# HC and LC contacts at the R75 site of a Dabb family protein

## The site and the starting interface

A positively charged arginine on a target helix meets both chains of the antibody Fv described here. The target is a Dabb family protein from Myxococcia. All structures and binding outcomes in this document are computed predictions, not measurements.

Target sequence: MIERVVLIKLKPEFATDEQRAAIAETTAATLPQAEGVRALRIGTPADARTRRDWDLCLQVVLDDVDAVERYRVDRVHRAYADEFLKPLMAKIHVFNFERFEAVAVS

Starting antibody, heavy chain (HC) and light chain (LC): VH: QVQLVQSGAEVKKPGSSVKVSCKASGYGFEKYFWNWVRQAPGQGLEWMGEILLVINFLYYNEKFKAKATITADKSTSTAYMELSSLRSEDTAVYYCARIYYNGNELTDYWGQGTTVTVSS VL: DIQMTQSPSSLSASVGDRVTITCRASQDIGKKLNWYQQKPGKAPKLLIYYANNLQSGVPSRFSGSGSGTDFTFTISSLQPEDIATYFCQQYYSNPLTFGGGTKVEIK

Computed backbone of the complex, before any changes:
């Protein structure tokens, strides 16, 4: 299981509470349509220290690194990333973490 | 249950235009990809393009980019495709379709088709 | 553009026969391939998505397999109501493209 973490800093003109919420809502409507998305969580800054550096956090759960590549090139993900997100962002950092083994073997 | 109801058949002269509509039932019209597909008589299916309002995304198959204009109206839940400078080879059935993938399952809904006949 | 080469273009089979249709993509599309059924005068109907997933309400005699560039659609036992044209369609990248179709008839 891969936890894909995406940190986004918005351009100043879009870095408002209203715009962060609107962008989060659009993301929630769009990205689950991309291949391989098992779960999606979207966060906005909980405090001023976080907001100074970042405006949005996306947490995308995918099966494995091959699923990450299929997601990355997926036509829905490309439309979202290239046509919607890229014009709004100032910077983006992307991390793919392997999840440590979850406890609860039945 | 989602239903897509398309406008009625059209008989047109060469050089004219036609605007085909596709009215959708249900909620969240702006959150779905709305596709247009054509089928000439006795021929296969050709994808013409798609629109997704929530991200202002519009993509045309290059073959149809100069011929078709795809639009949509969220307030009436209606997708449109306008064909310009009609020629006899534009005679076809035109379908609208909603396609949605929720991460596990894919659903599709198709309109009944709109026949456009271009004749002198 | 990704080209989809579908074969055969038509076939005739008896009720109860196994029918096999193939589709080849011009590049690796993973498993992003659909199979549609179209009866005369009707809109296409999705049978199989993601190469091998049976759409809800579709009879189990229909199946799909393959990945990458080579895909197969099978009707295990042809029924009279299966007379139709069948299309493969890739959704890996825009523009979306269909195979040329396979017309299935009863002998």
């Amino acid at each position: 299981m891969i936890e894909r973490v995406v940190l986004i800093k918005l351009k100043p003109e879009f870095a408002t509470d209203e715009q962060r919420a609107a962008i989060a809502e659009t993301t929630a409507a769009t990205l689950p349509q991309a291949e391989g998305v098992r779960a999606l969580r979207i966060g906005t800054p909980a405090d001023a220290r976080t907001r100074r550096d970042w405006d949005l956090c996306l947490q995308v759960v995918l099966d494995d690194v091959d699923a990450v590549e299929r997601y990355r090139v997926d036509r829905v993900h490309r439309a979202y990333a290239d046509e919607f997100l890229k014009p709004l962002m100032a910077k983006i950092h992307v991390f793919n973490f392997e999840r440590f083994e979850a406890v609860a073997v039945s | 249950q989602v239903q897509l109801v398309q406008s009625g058949a059209e008989v047109k002269k060469p050089g004219s235009s036609v605007k085909v509509s596709c009215k959708a039932s249900g909620y969240g019209f702006e959150k779905y990809f709305w596709n247009w597909v054509r089928q000439a008589p006795g021929q296969g299916l050709e994808w013409m393009g798609e629109i997704l309002l929530v991200i202002n995304f519009l993509y045309y198959n290059e073959k149809f980019k100069a011929k078709a204009t795809i639009t949509a109206d969220k307030s009436t839940s209606t997708a449109y495709m306008e064909l310009s400078s009609l020629r006899s080879e534009d005679t076809a059935v035109y379908y609208c379709a909603r396609i949605y993938y929720n991460g596990n399952e894919l659903t599709d809904y198709w309109g009944q088709g709109t026949t456009v006949t271009v004749s002198s | 553009d990704i080209q989809m080469t579908q074969s055969p273009s038509s076939l005739s089979a008896s009720v109860g026969d196994r029918v096999t249709i193939t589709c080849r993509a011009s590049q690796d599309i993973g498993k992003k391939l659909n199979w549609y059924q179209q009866k005369p005068g009707k809109a296409p109907k999705l049978l199989i998505y993601y190469a091998n997933n049976l759409q809800s309400g579709v009879p189990s005699r229909f199946s799909g397999s393959g990945s990458g560039t080579d895909f197969t659609f099978t009707i295990s036992s042809l029924q009279p109501e299966d007379i139709a044209t069948y299309f493969c369609q890739q959704y890996y990248s825009n523009p979306l493209t269909f195979g040329g179709g396979t017309k299935v008839e009863i002998k």

Binder residues carry the prefix HC or LC, and residues without a prefix belong to the target. Numbering runs sequentially along each chain.

The arginine is R75. In the starting model it forms a salt bridge with HC E50 in CDR-H2 and lies against LC L96 in CDR-L3. Nearby, HC I55 covers a largely hydrophobic patch of T30, A79 and F84, while HC F57 sits on A79 and E83. HC K31 and HC Y100 meet Q33, HC Y101 meets E35, and LC K32 pairs with the acids E35 and D74. HC F33 rests on V76, and LC Y92 on V73.

## CDR-L3 and CDR-H1 beside R75 and V76

The first mutant carries LC N94Y. Its binding strength is predicted to be lower than that of the starting antibody, which remains the current lead. LC N94, in CDR-L3, only grazes R75 in the lead, and the mutant has no reliable modelled placement, so its new contacts are unknown. The much larger tyrosine may simply fit poorly where a small amide sits.

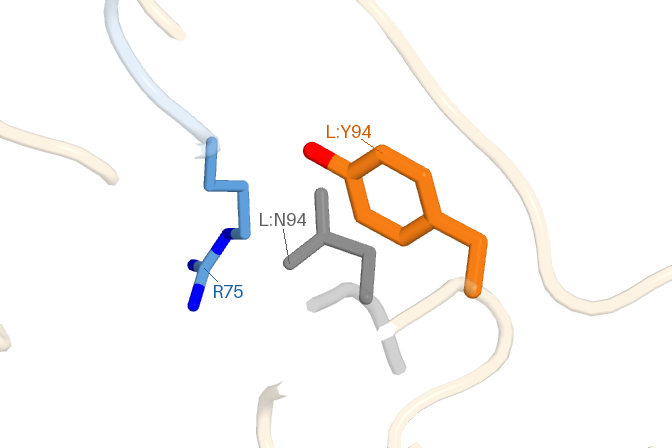
Close-up of LC N94Y beside target residue R75, with the old side chain gray, the new one orange and the target blue. The close-ups each come from a single predicted structure, whose polar contacts are dashed; the text counts only contacts that most of the models share.

The next mutant joins HC F33S + LC N94Y. Against the current lead, the pair lowers predicted affinity, and neither replacement is kept. HC F33 in CDR-H1 covers V76, a contact that a small, polar serine would probably make less well. The model again gives no dependable placement. Since LC N94Y is already predicted to weaken binding alone, the share due to HC F33S stays open.

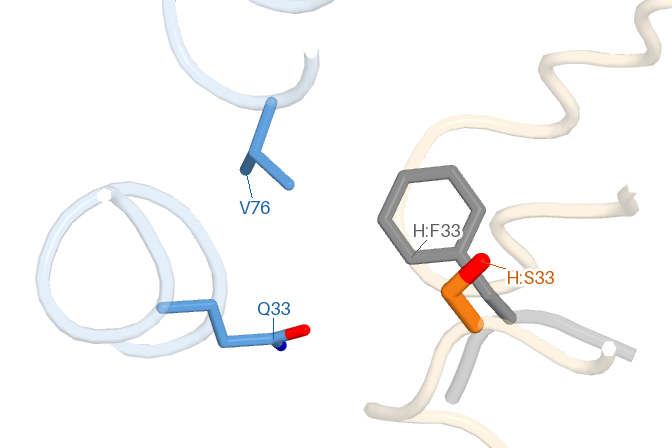
Close-up of HC F33S, with target residues Q33 and V76.

## CDR-H3 and the acidic loop residue E35

HC Y100S + HC G103R, both in CDR-H3, is predicted to be a stronger binder than the current lead and becomes the new lead. HC Y100 loses its contact with Q33 on becoming serine. HC G103, which has only a slight contact with R38, becomes an arginine that lies on E35, forms a salt bridge with it and adds a hydrogen bond from its own backbone, though it also comes near the positive R70. The whole pose shifts, and LC K32 gives up its salt bridges to E35 and D74. The new opposite-charge pairing with E35 plausibly helps, but the two replacements are not separated.

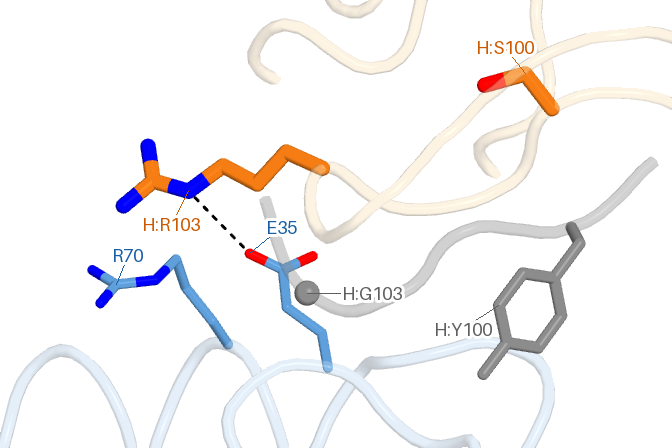
Close-up of HC Y100S + HC G103R, with the old binder laid onto the new pose and target residues E35 and R70.

## CDR-L3 again, and the hydrophobic helix patch

For HC G28S + LC N94Y, the consequence for complex formation is a large predicted loss, so the lead stands. HC G28 in CDR-H1 has no lasting contact with the target. LC N94 now hydrogen-bonds to R75, and replacing it with a bulky tyrosine probably disturbs that contact. No trustworthy pose is available for the mutant, and the contribution of HC G28S is unresolved.

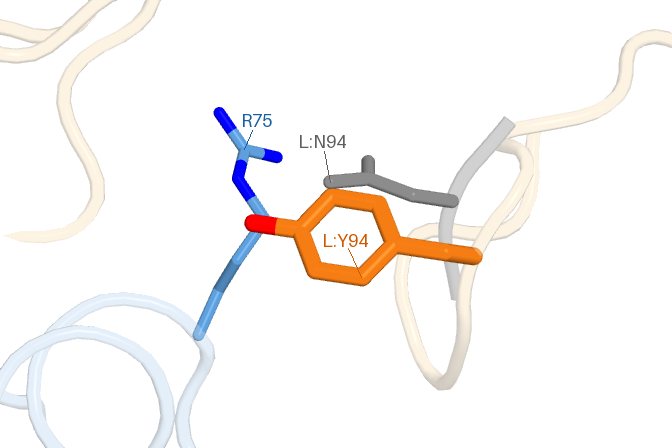
Close-up of LC N94Y, with target residue R75.

HC I55L + HC Y101F is predicted to bind about as strongly as the current lead, which is retained. HC I55 in CDR-H2 covers T30, A79, Y80 and F84, and leucine covers the same residues. HC Y101 in CDR-H3 lies against R75, as does its phenylalanine replacement. The level result fits the preserved hydrophobic and aromatic character, although opposing effects within the pair could be hidden.

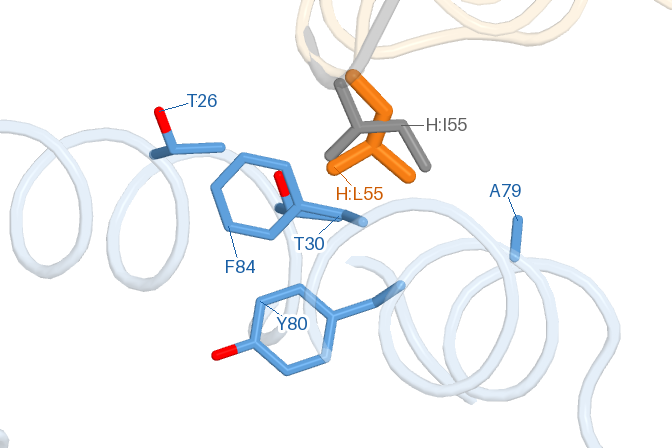
Close-up of HC I55L, with target residues T26, T30, A79, Y80 and F84.

## Two lysines and the tip of CDR-H3

HC K31S + LC K32I lowers predicted affinity by a wide margin relative to the current lead, and both lysines stay. HC K31 in CDR-H1 lies along A29 and Q33, while the side chain of LC K32 in CDR-L1 hydrogen-bonds to the backbone of V73. The mutant's pose is too uncertain to show what replaces these contacts. Serine is shorter than lysine and isoleucine cannot form the hydrogen bond, so either change could contribute.

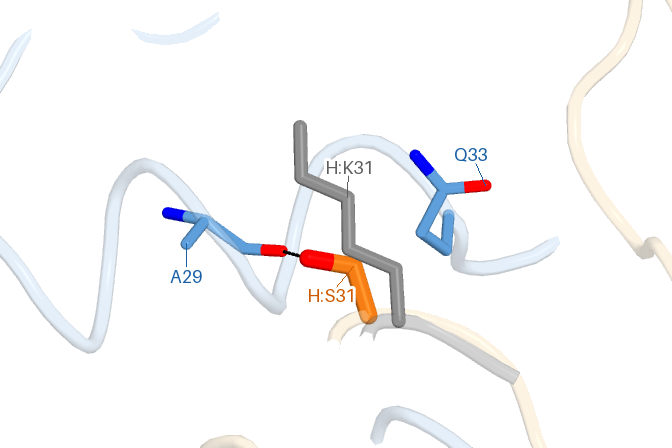
Close-up of HC K31S, with target residues A29 and Q33.

HC N104A + LC N94G is predicted to be a much weaker binder than the current lead and is not carried forward. HC N104 in CDR-H3 rests on E35, and LC N94 hydrogen-bonds to R75. Glycine has no side chain with which to keep the second contact, a likely part of the loss. The model does not settle on a clear arrangement, and the pair does not show how much HC N104A matters.

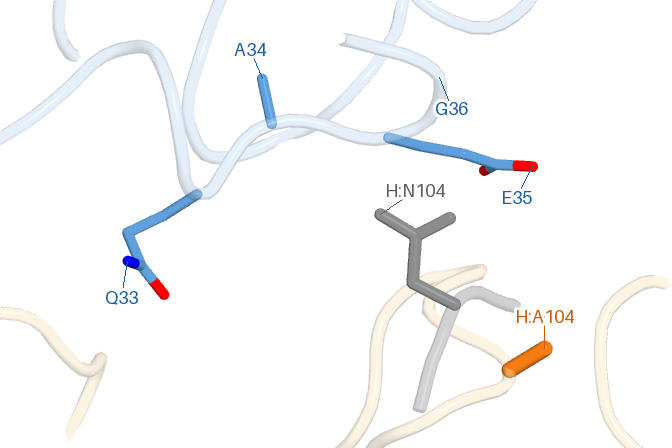
Close-up of HC N104A, with target residues Q33, A34, E35 and G36.

HC R103E, a single replacement, has a large predicted loss as its consequence for complex formation; the arginine is retained. HC R103 forms the salt bridge and backbone hydrogen bond with E35 gained earlier. Glutamate places a negative charge where the target already offers one, so repulsion is a likely cause, even though the crowding of positive charge near R70 would be relieved. The mutant's own contacts cannot be read with confidence.

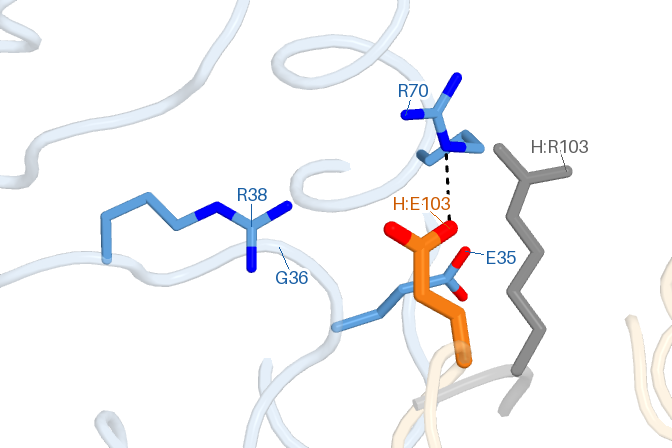
Close-up of HC R103E, with target residues E35, G36, R38 and R70.

## The base of CDR-H3 and its effect on nearby loops

Binding strength for HC I99V is predicted to be higher than for the current lead, and the mutant takes over as lead. HC I99 has no lasting contact with the target, and valine makes only a faint one with Q33. The larger changes lie elsewhere: the backbones of HC K31 and HC Y101 both hydrogen-bond to Q33, and HC V54 moves from T30 to T26. HC K31 no longer lies along Q33, however, and HC F33 leaves R75. The slightly smaller side chain may let the neighboring loops settle differently.

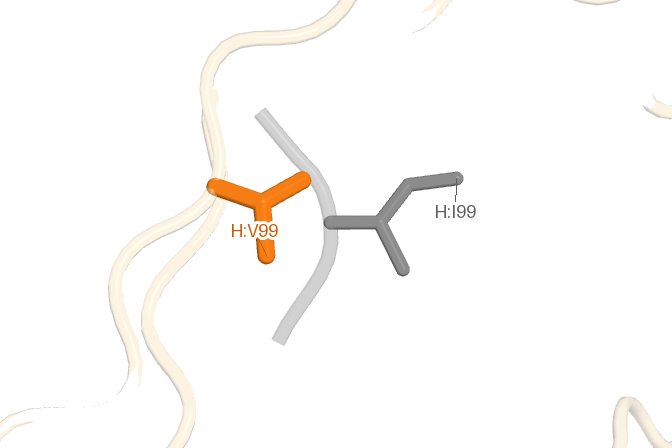
Close-up of HC I99V, with the old binder laid onto the new pose and no target residue near enough to be drawn.

HC I55S + LC S93I lowers predicted affinity greatly against the current lead, and neither replacement is kept. HC I55 covers T30, A79, Y80 and F84, whereas serine has only a light contact with T26. In CDR-L3, LC S93 goes from grazing R75 to an isoleucine lying on R78, and the backbone of LC Y92 also hydrogen-bonds to R78. LC K32 loses its contact with E35. Serine is probably too small and polar to cover the hydrophobic patch, but the pair leaves each share uncertain.

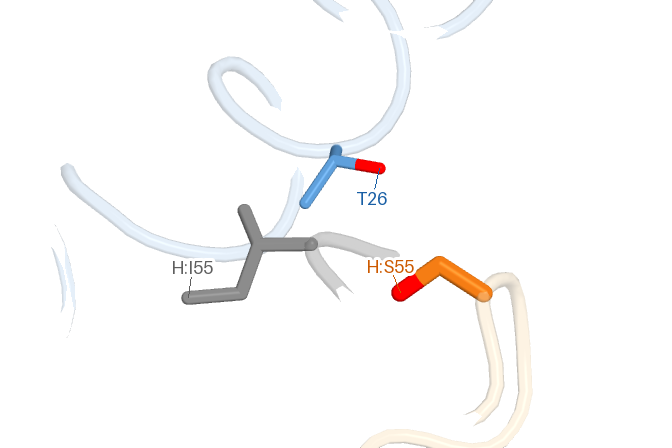
Close-up of HC I55S, with the old binder laid onto the new pose and target residue T26.

HC V99L is predicted to be a much weaker binder than the current lead, so valine remains. Leucine loses even the faint touch on Q33. HC Y101 also gives up both its backbone hydrogen bond to Q33 and its packing there, while HC V54 moves from T26 to A29. HC K31 regains side contact with Q33 and HC F33 with R75. The bulkier leucine may push CDR-H3 out of its preferred arrangement.

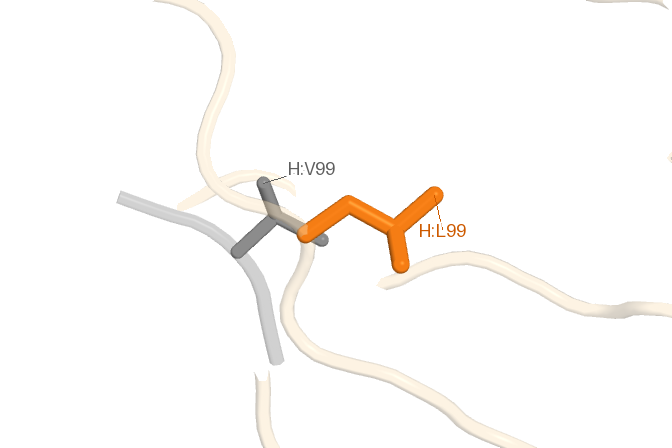
Close-up of HC V99L, with the old binder laid onto the new pose and no target residue near enough to be drawn.

## CDR-H2, the charged loop contacts and the CDR-L3 edge

The consequence of HC V54I + HC N102G for complex formation is a predicted gain, and both replacements enter the new lead. HC V54 in CDR-H2 lies on T26, and isoleucine does the same. HC N102 in CDR-H3 lightly meets P32 and Q33, as does glycine. The listed contacts do not explain the improvement or show which replacement matters more.

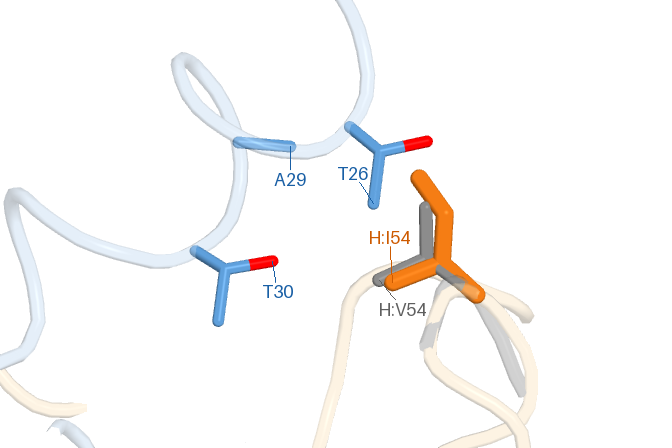
Close-up of HC V54I, with target residues T26, A29 and T30.

Binding strength for HC R103D + LC K32Y is predicted to be far lower than for the current lead, which is unchanged. In this lead HC R103 rests on G36, V37 and R38, close to the matching charge of R38, while LC K32 again forms salt bridges with E35 and D74. Aspartate reaches only P32, and only lightly. Tyrosine still lies on E35 but cannot supply lysine's positive charge, so the lost ion pairs probably contribute. The pair does not divide the loss.

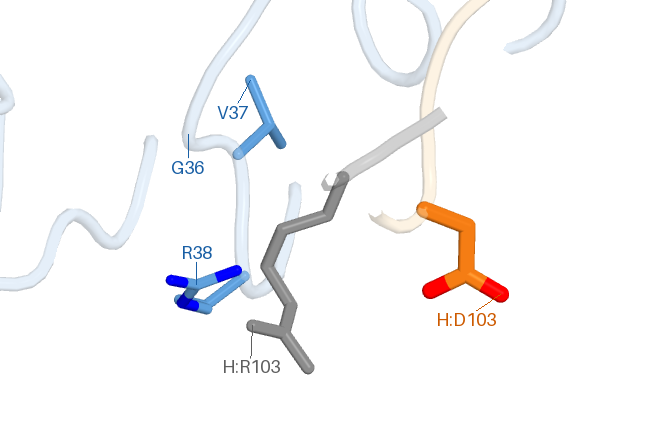
Close-up of HC R103D, with target residues G36, V37 and R38.

LC S93D keeps predicted affinity at the level of the current lead and is not carried forward. LC S93 barely reaches R75, while aspartate forms a salt bridge with R78. Opposite charges explain the new contact, but the model gives no clear reason why it brings no predicted benefit.

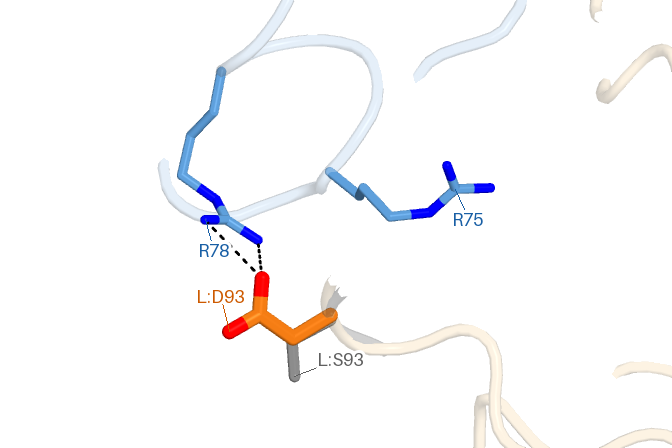
Close-up of LC S93D, with target residues R75 and R78.

HC I55L, now alone, is predicted to be a weaker binder than the current lead, and isoleucine stays. Both side chains cover T30, A79, Y80 and F84, so the contacts do not account for the difference. The earlier level result came in another lead and alongside HC Y101F, so the two comparisons are not equivalent.

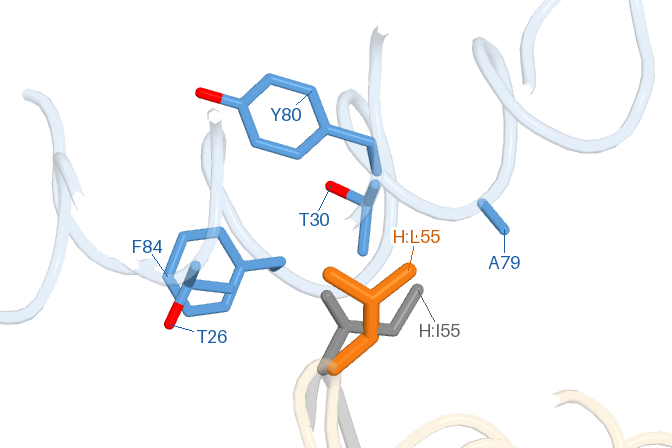
Close-up of HC I55L, with target residues T26, T30, A79, Y80 and F84.

## The light-chain flank, E83 and the 36–37 backbone

For LC Y50Q + LC L96E, the consequence for complex formation is a large predicted loss, and the lead stands. LC Y50 in CDR-L2 both hydrogen-bonds to E35 and lies against it; glutamine keeps no lasting contact. LC L96 rests on R75, and glutamate stays there while adding a salt bridge. Losing the tyrosine's contacts may outweigh that new ion pair, though the replacements are not tested apart.

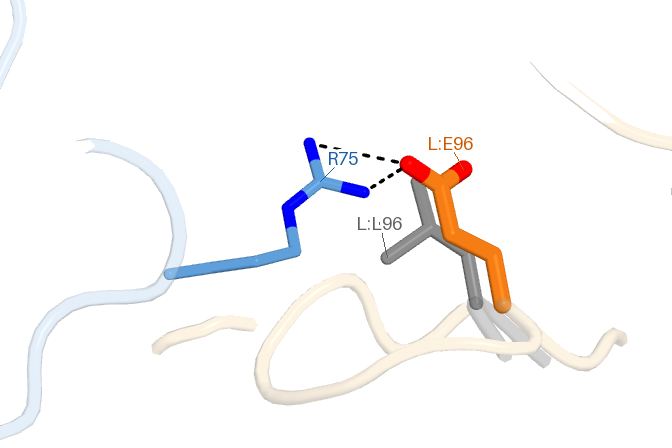
Close-up of LC L96E, with target residue R75.

Binding strength for HC F57H + HC R103T is predicted to be higher than for the current lead, and both replacements are adopted. Histidine keeps the contacts of HC F57 with A79 and E83 and adds a hydrogen bond to E83. Threonine gives up the contacts of HC R103 with V37 and R38 but stays on G36, and its side chain hydrogen-bonds to the backbone of G36 and V37. The added polar contacts, with one fewer positive charge near R38, plausibly help; their separate shares are unknown.

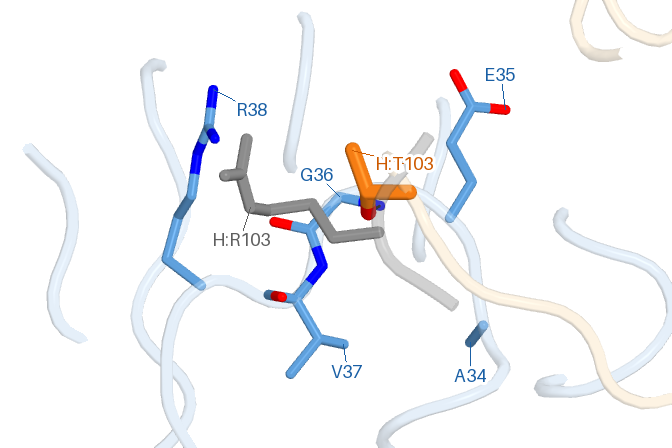
Close-up of HC R103T, with target residues A34, E35, G36, V37 and R38.

## The final lead

This last mutant is the overall best, with predicted binding far stronger than that of the starting antibody. It carries HC V54I, F57H, I99V, Y100S, N102G and G103T; the light chain is unchanged.

Final antibody: VH: QVQLVQSGAEVKKPGSSVKVSCKASGYGFEKYFWNWVRQAPGQGLEWMGEILLIINHLYYNEKFKAKATITADKSTSTAYMELSSLRSEDTAVYYCARVSYGTNELTDYWGQGTTVTVSS VL: DIQMTQSPSSLSASVGDRVTITCRASQDIGKKLNWYQQKPGKAPKLLIYYANNLQSGVPSRFSGSGSGTDFTFTISSLQPEDIATYFCQQYYSNPLTFGGGTKVEIK

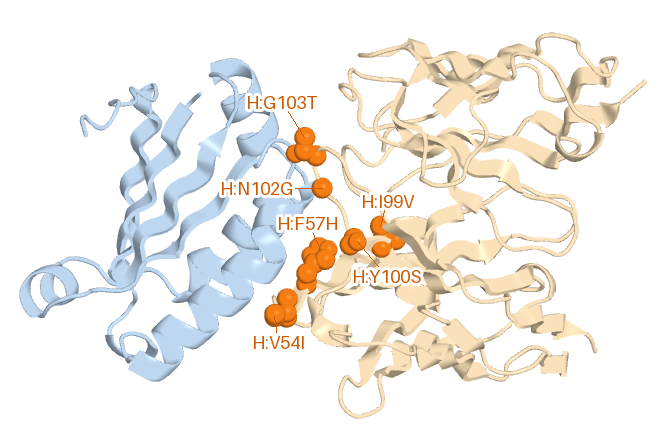
The whole final complex, with the target pale blue, the binder pale orange and the side chains that differ from the start shown as orange spheres.

## What this target wants from a binder

The predictions favor a hydrophobic center framed by polar and charged contacts. At HC 55, isoleucine is the preferred cover for T30, A79, Y80 and F84. Leucine is level in one pairing but weaker alone, and serine appears in a much weaker pair. HC 54 accepts valine or isoleucine near T26, with isoleucine present in a favorable pair.

Around R75, the final model keeps HC E50 as a salt-bridge partner, HC Y101 and LC N94 as hydrogen-bonding partners, and LC L96 as a packing partner. HC E50 is never varied, so its importance is inferred from its contacts alone. At LC 94, the predictions favor a small amide over tyrosine; glycine appears only in a much weaker pair.

Near E35 and D74, they favor LC K32 for its positive charge and LC Y50 for its contacts with E35, though both are varied only in pairs. HC K31 is also worth keeping, with the same caution.

HC 103 should not be acidic: glutamate is much weaker alone, and aspartate fares similarly in a pair. Arginine and then threonine each arrive in favorable pairs, threonine through hydrogen bonds to the loop backbone. At HC 57, histidine offers a polar contact with E83, but its separate benefit is unproven. HC 99 favors valine over both isoleucine and leucine, which shows that a residue with little target contact can still matter. Finally, a new salt bridge at the edge, as with LC S93D, is not by itself a predicted improvement.